User: The target is phosphoglucosamine mutase from Methanobacteriaceae, possibly a single domain of it.

Target sequence: MEIISKEKKPLSILIEELPSYQSQKRKVECPDNRKEEIMEKIAEATCEFEVDTKDGVKIFTEEGWVIIRPSGTEPIFRCFAEAKNEEDAKKMAEWGISLVLEQLKS

Starting nanobody, numbered sequentially along the chain: QVQLQESGGGLVQPGGSLRLSCAASGSILLFNELGWYRQAPGKQRELVAAIESLGNTNYADSVKGRFTISRDNAKNTVYLQMNSLKPEDTAVYYCTADDIPRGRTYWGQGTQVTVSS

This is the structural model for those sequences.
Amino acid sequence: MEIISKEKKPLSILIEELPSYQSQKRKVECPDNRKEEIMEKIAEATCEFEVDTKDGVKIFTEEGWVIIRPSGTEPIFRCFAEAKNEEDAKKMAEWGISLVLEQLKS
Amino acid sequence: QVQLQESGGGLVQPGGSLRLSCAASGSILLFNELGWYRQAPGKQRELVAAIESLGNTNYADSVKGRFTISRDNAKNTVYLQMNSLKPEDTAVYYCTADDIPRGRTYWGQGTQVTVSS
């Protein structure tokens, strides 16, 4: 639980605390012939979250969402995250890429 | 509901070593950060070590060079290797898992580490 109560903060701090979507993008190399297998394994590994699988795996979180999807034109996976602050978006995007990297190890 | 169970604490002489383990009831791949905190009697809980999902680590200055956090994804286990232990390392050590997707931080029940001659 976070308490937001201090009206006397400097303007720069208040701007930092204002709700706004922040986004982060990551990508990792992936052979085209591994994309379908990896997407299936990620969908299975994340099935306990609230997800939408229409276009890759989109995981809905308390602070926003993250999408993990293969590129249709390049040998890569993309991970895109949005959250209300940049640190959470960064952590979510890095987490999403870590799921792809783990599957690539096999 | 994820459960974390620490083990490996105990009594050790100054200069000795201990390895703490933290077994998770589910896959640790689902956490964006795993860590160890400690709390000595009468003191605030403090971060000891953390490992992020991409492998970056962070250590408290007081343990840098002596403690090493690691993870074994296949065993769903996080470790803290503690070398060159000092009396000031005496504390209850807690394993943590930060689950930003679910908006939760999970904590173990703690394991006592006592460094005394």

Expert: All structures and binding effects here are predictions, so experiments might show something different.

User: The first candidate pairs L54A in the nanobody's CDR2 with I100Y in CDR3. Leu54 rests against target Glu94 and Ser98, and Ile100 against target Lys91 and Met92. Would this variant lose grip?

Expert: Yes, its predicted grip loosens, so the starting design remains the reference. No reliable binding pose emerges. Alanine may cover too little of the target helix, or tyrosine may crowd it, but their effects cannot be separated.

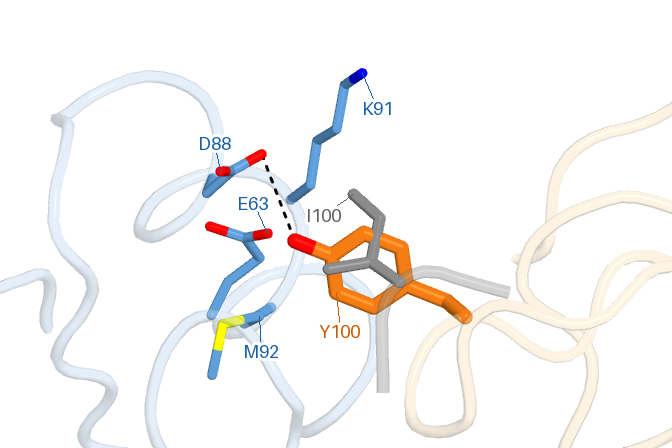
I100Y near target Lys91 and Met92, with the old side chain gray, the new one orange and target residues blue. Each close-up shows one of several predicted models, with close polar atoms joined by dashes; some don't hold up in repeat predictions, and the text doesn't count them.

User: In CDR3, Asp98 has no steady target contact and Gly103 only grazes target Glu62. How would you describe the impact of D98E with G103V?

Expert: Negative for binding, by prediction. The nanobody cannot be placed with confidence, and the sparse original contacts don't explain why. Either mutation might alter the loop's shape.

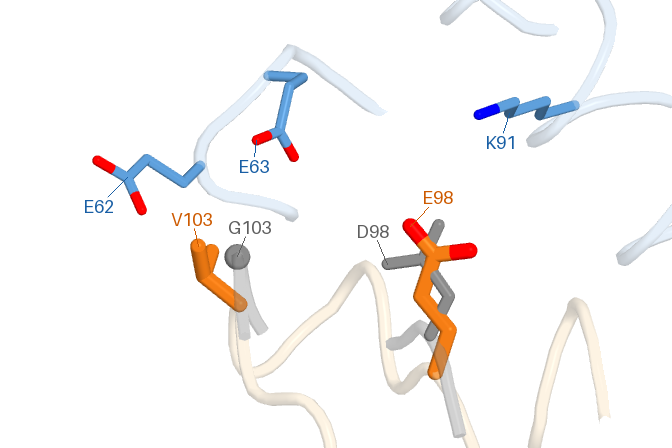
D98E and G103V with target Glu62, Glu63 and Lys91.

User: Suppose someone swaps in L54T alone, replacing the leucine against target Glu94 and Ser98. Is that an upgrade?

Expert: No, a predicted downgrade, with no dependable pose. Threonine is shorter and more polar, so it probably cannot reproduce leucine's packing along the helix.

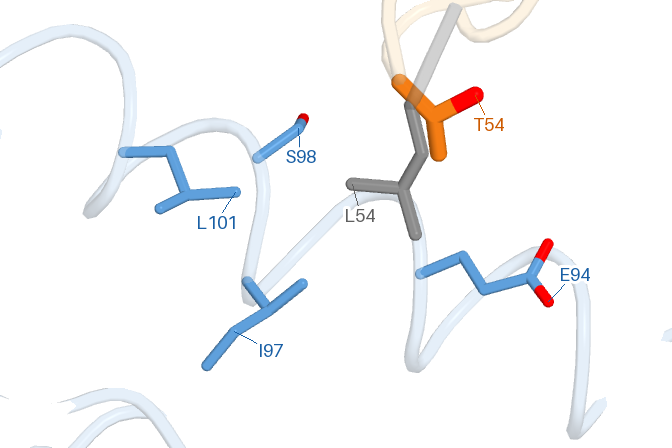
L54T beside target Glu94, Ile97 and Ser98.

User: I100Q replaces the isoleucine touching target Lys91 and Met92. Is this a stronger or weaker binder than the reference?

Expert: Weaker, as modelled, and its placement is uncertain. Methionine and the carbon stem of lysine offer a greasy surface, which likely suits isoleucine better than a polar amide.

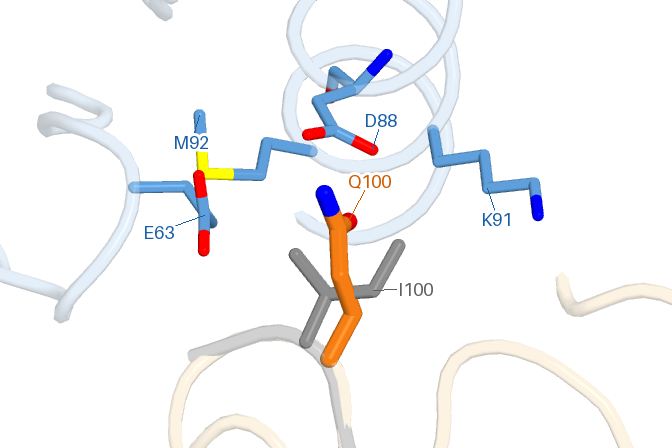
I100Q beside target Lys91 and Met92.

User: Asp99 in CDR3 only brushes target Phe49. Would D99Y loosen the grip?

Expert: No, the predicted grip stays about the same, and the reference is unchanged. Tyr99 hydrogen-bonds to target Glu48 and leans on Phe49. Gains and losses may cancel, since nanobody Ile100 trades target Met92 for Trp95, while nanobody Leu30 and Pro101 give up some packing.

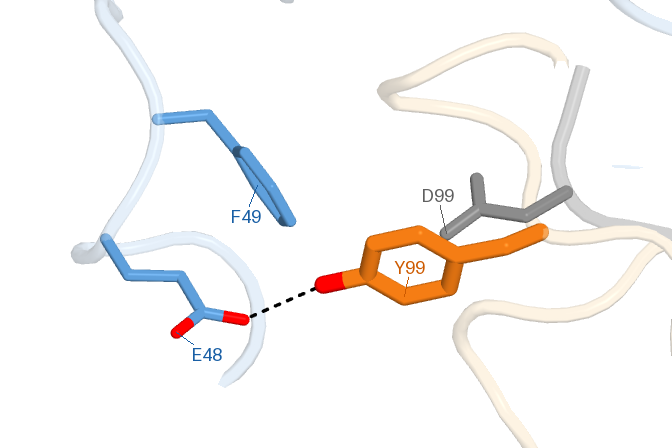
D99Y with target Glu48 and Phe49.

User: Leu30 in CDR1 lies against target Glu48 and Phe49. What impact does L30R have on binding?

Expert: The expected impact is negative, and no clear pose forms. Arginine could in principle pair with the glutamate, but nonpolar packing seems to matter more here.

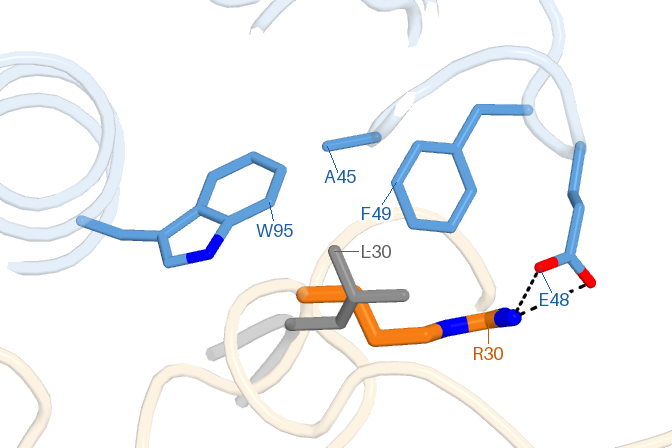
L30R among target Ala45, Glu48, Phe49 and Trp95.

User: Arg102 in CDR3 touches target Phe49 and Glu48, forming a salt bridge with the latter. Would R102W be an upgrade?

Expert: No, a computed downgrade, without a trustworthy pose. Tryptophan cannot supply the positive charge, and its rigid rings may fit poorly where a flexible chain lies.

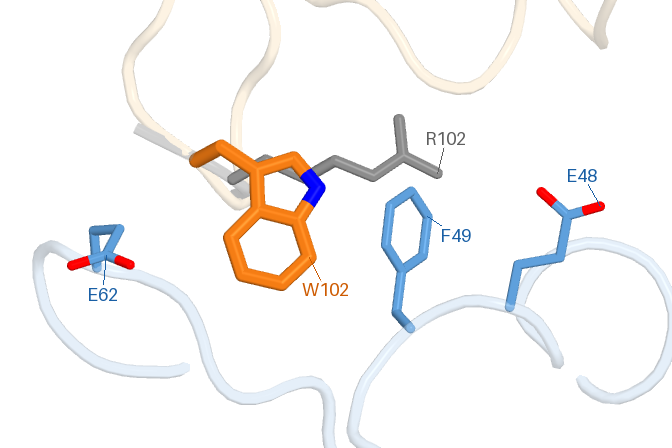
R102W near target Glu48, Phe49 and Glu62.

User: Leu29 in CDR1 contacts target Glu102 and makes a backbone hydrogen bond to target Trp95. Is L29F stronger or weaker than the reference?

Expert: Far stronger in the predictions, and it becomes the reference. Phe29 reaches target Ala45 and Leu99 as well as Glu102, so its ring plausibly fills a space between helices. The backbone bond to target Trp95 now comes from nanobody Leu30.

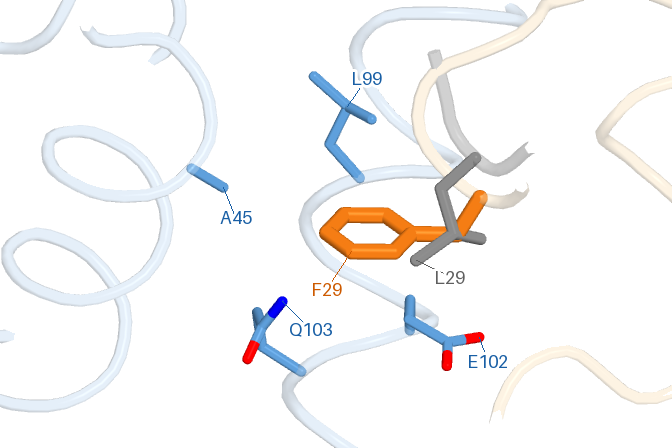
L29F among target Ala45, Leu99 and Glu102.

User: Ser53 in CDR2 now just skims target Glu94, Trp95 and Ser98. Would an S53M variant lose grip?

Expert: Yes, its modelled grip loosens greatly. Met53 meets target Ser98 and Leu99, but neighbouring nanobody Leu54 leaves target Glu94 for Leu101 and Lys105. The longer side chain may push CDR2 out of its preferred position.

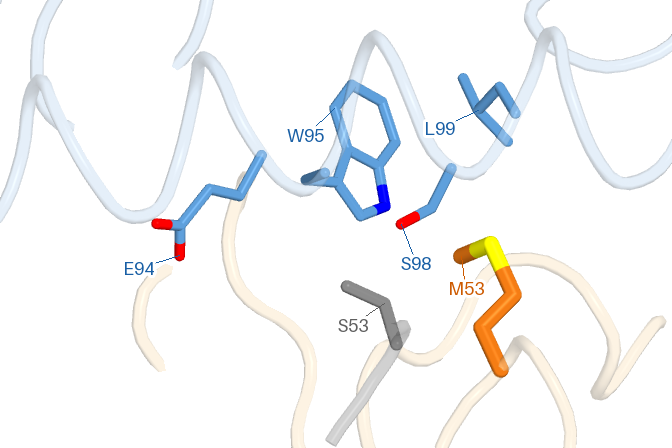
S53M beside target Trp95, Ser98 and Leu99.

User: Nanobody Arg102 still forms its salt bridge with target Glu48 and touches Phe49. How would you describe the impact of R102N?

Expert: Strongly negative for predicted binding, with no settled pose. Short, neutral asparagine and bulky tryptophan both fall behind, suggesting that arginine's reach and charge suit this spot.

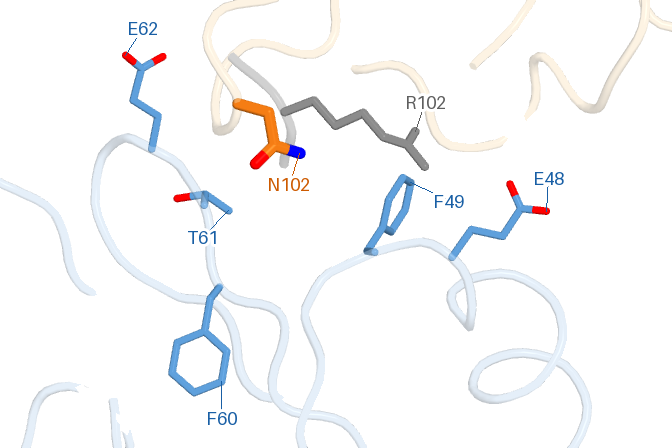
R102N laid onto the earlier design's pose, near target Glu48, Phe49 and Glu62.

User: Suppose S53N and P101V go in together. Ser53 lightly touches target Glu94, Trp95 and Ser98, while Pro101 in CDR3 sits against target Phe49, Ile59 and Trp95. Is that an upgrade?

Expert: Yes, a predicted upgrade, and both mutations join the reference. Asn53 nestles against target Ser98 and hydrogen-bonds to it. Val101 keeps proline's partners, adding target Thr61 and a backbone-to-backbone hydrogen bond with target Glu62. Either could help, and this candidate cannot divide the credit.

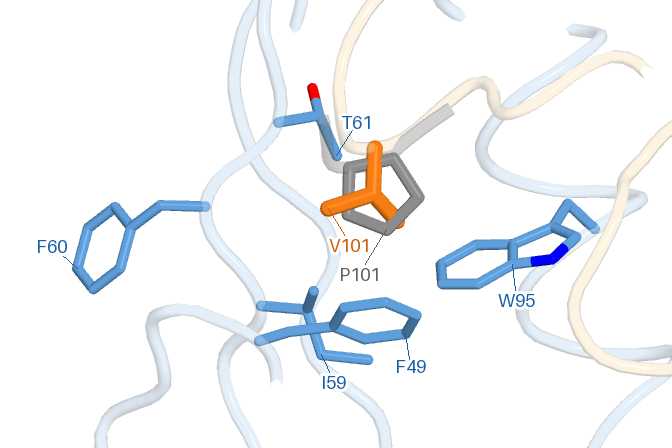
P101V among target Phe49, Ile59, Thr61 and Trp95.

User: Nanobody Phe29 contacts target Ala45, Leu99 and Glu102, while its neighbour Leu30 touches target Phe49 and bonds to Trp95. Is F29N with L30I stronger or weaker than the reference?

Expert: Much weaker, as computed. Ile30 preserves leucine's contacts, whereas Asn29 hardly reaches target Trp95, Leu99 and Glu102. Losing the aromatic ring is the likelier cause, though it is not isolated here.

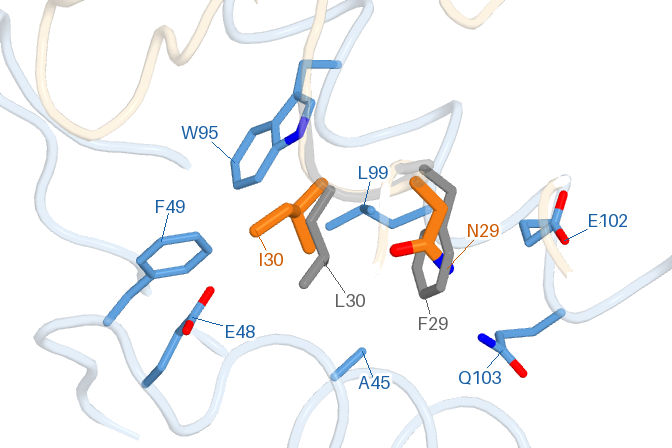
F29N and L30I with target Ala45, Phe49, Trp95, Leu99 and Glu102.

User: Gly103 in CDR3 makes only glancing contact with target Glu62. Would G103R cost the nanobody grip?

Expert: No, its predicted grip tightens, making this the reference. Arg103 lies along target Glu62 and Glu63 and forms a salt bridge with Glu63. Matching that acidic loop probably outweighs nanobody Leu30's lost contact with target Phe49.

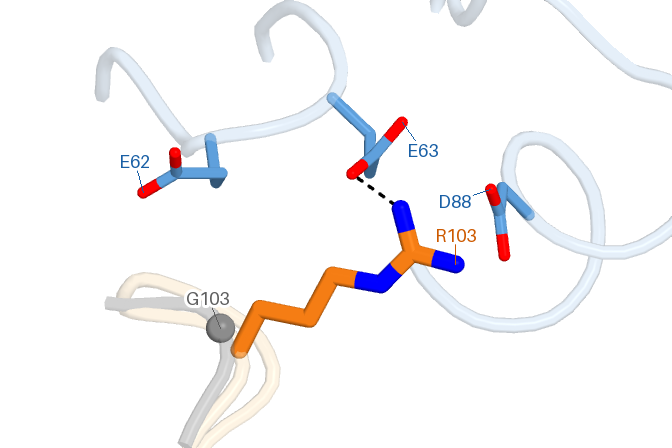
G103R beside target Glu62 and Glu63.

User: Nanobody Asn53 touches and hydrogen-bonds to target Ser98. What is the impact of N53W?

Expert: Sharply negative, the predictions say. Trp53 still touches that serine but lacks the hydrogen bond. Nanobody Leu54 loses target Ile97 and Ser98, and nanobody Asn32 loses target Trp95, so the bulky rings may prop the loops away from the helix.

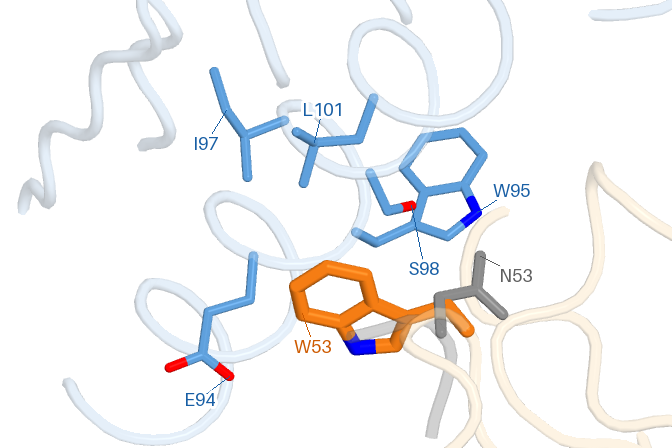
N53W near target Trp95, Ile97 and Ser98.

User: Nanobody Val101 contacts target Phe49, Ile59, Thr61 and Trp95 and bonds to the backbone of Glu62. Would restoring proline with V101P be an upgrade?

Expert: No, a large predicted downgrade. Proline keeps the backbone bond and the aromatic partners but loses target Ile59 and Thr61. This reversal isolates valine's value, which probably comes from filling the site more fully.

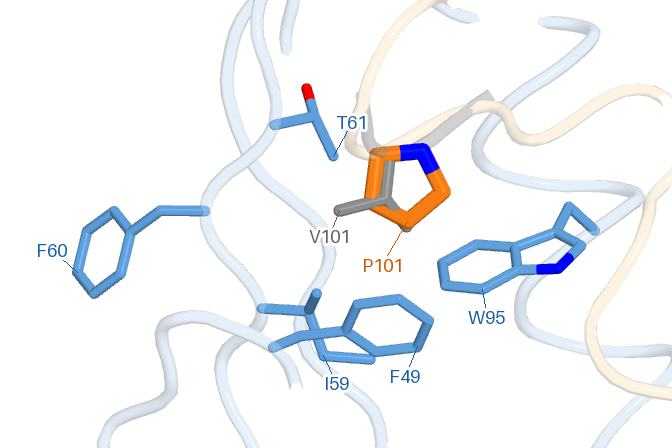
V101P among target Phe49, Ile59, Thr61 and Trp95.

User: Phe31 in CDR1 scarcely meets target Trp95. Is F31P a stronger or weaker binder than the reference?

Expert: Far weaker, as modelled. Pro31 has no stable target contact. Nanobody Phe29 loses its packing with target Glu102, framework Asn73 its hydrogen bond to that glutamate, and nanobody Asn32 its contact with target Trp95. Proline may distort the loop, or the phenylalanine may be supporting it from within.

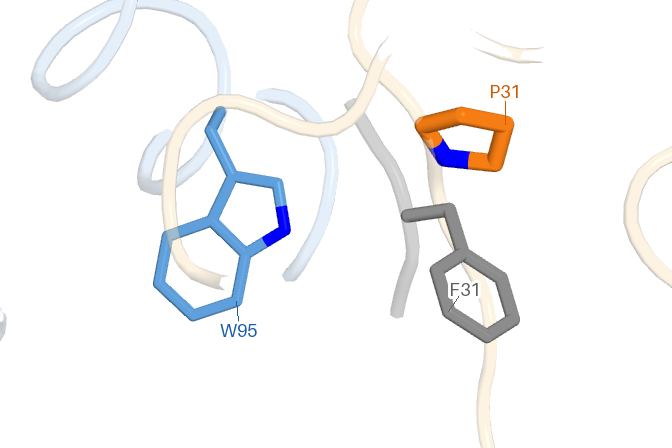
F31P with target Trp95.

User: Nanobody Leu30 now touches target Ala45 and bonds through its backbone to Trp95, while nanobody Leu54 covers target Glu94, Ile97 and Ser98. Would L30F with L54D lose grip?

Expert: Yes, the expected grip loosens greatly, leaving no convincing pose. Aspartate may be repelled by target Glu94, and phenylalanine may be too large for its site. Either or both could be responsible.

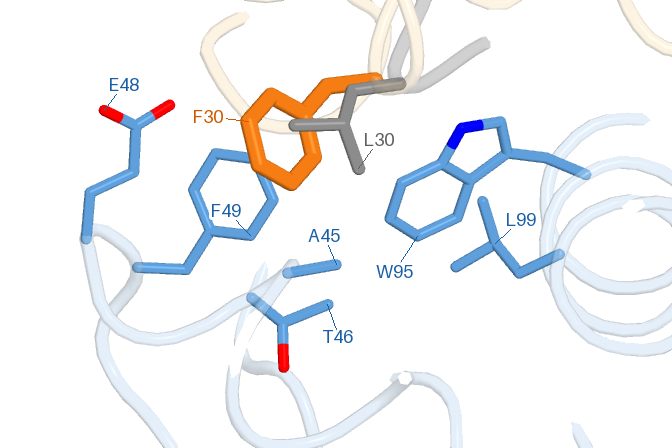
L30F among target Ala45, Phe49 and Trp95.

User: N53Q lengthens the nanobody side chain that hydrogen-bonds to target Ser98. How would you describe its impact?

Expert: Negative for computed binding, so Asn53 stays. Gln53 spreads over target Glu94, Trp95 and Ser98 without the hydrogen bond, and nanobody Leu54 loses target Ile97. The extra carbon probably misplaces the amide.

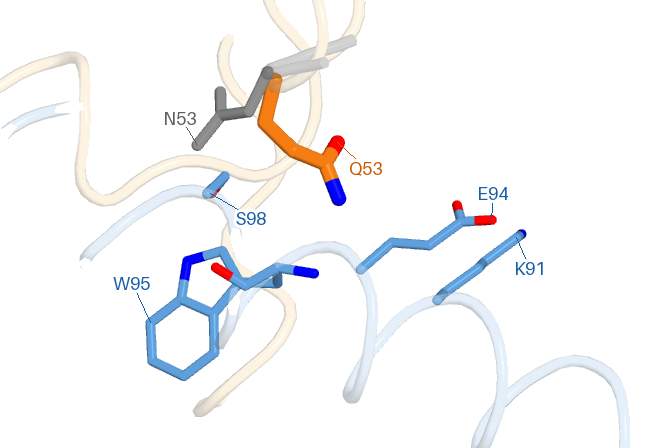
N53Q beside target Glu94, Trp95 and Ser98.

User: Which design comes out best overall?

Expert: The one carrying L29F, S53N, P101V and G103R. It is predicted to bind far better than the start, with a confidently modelled interface.

Its sequence: QVQLQESGGGLVQPGGSLRLSCAASGSIFLFNELGWYRQAPGKQRELVAAIENLGNTNYADSVKGRFTISRDNAKNTVYLQMNSLKPEDTAVYYCTADDIVRRRTYWGQGTQVTVSS

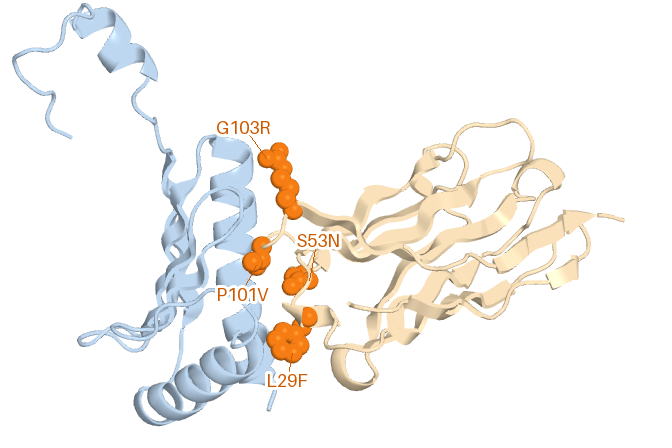
The final complex, with the target pale blue, the nanobody pale orange and side chains that differ from the start as orange spheres.

User: What does this target want from a binder?

Expert: The predictions favor close nonpolar packing around target Trp95. On the nanobody, that means an aromatic ring at 29 reaching target Ala45 and Leu99, and valine at 101 against target Phe49, Ile59 and Thr61. Aliphatic Leu30, Leu54 and Ile100 extend the nanobody's packing.

They also favor well-placed polar groups, with compact Asn53 facing target Ser98 and positive Arg103 facing target Glu63. Nanobody Arg102 is worth keeping, although in the final complex it rests on target Phe49 without its earlier salt bridge.

They disfavor long or bulky side chains at nanobody position 53, proline at 31 or 101, and the polar replacements tried at 30, 54 and 100. A new contact appears to be worth little if it dislodges its neighbours.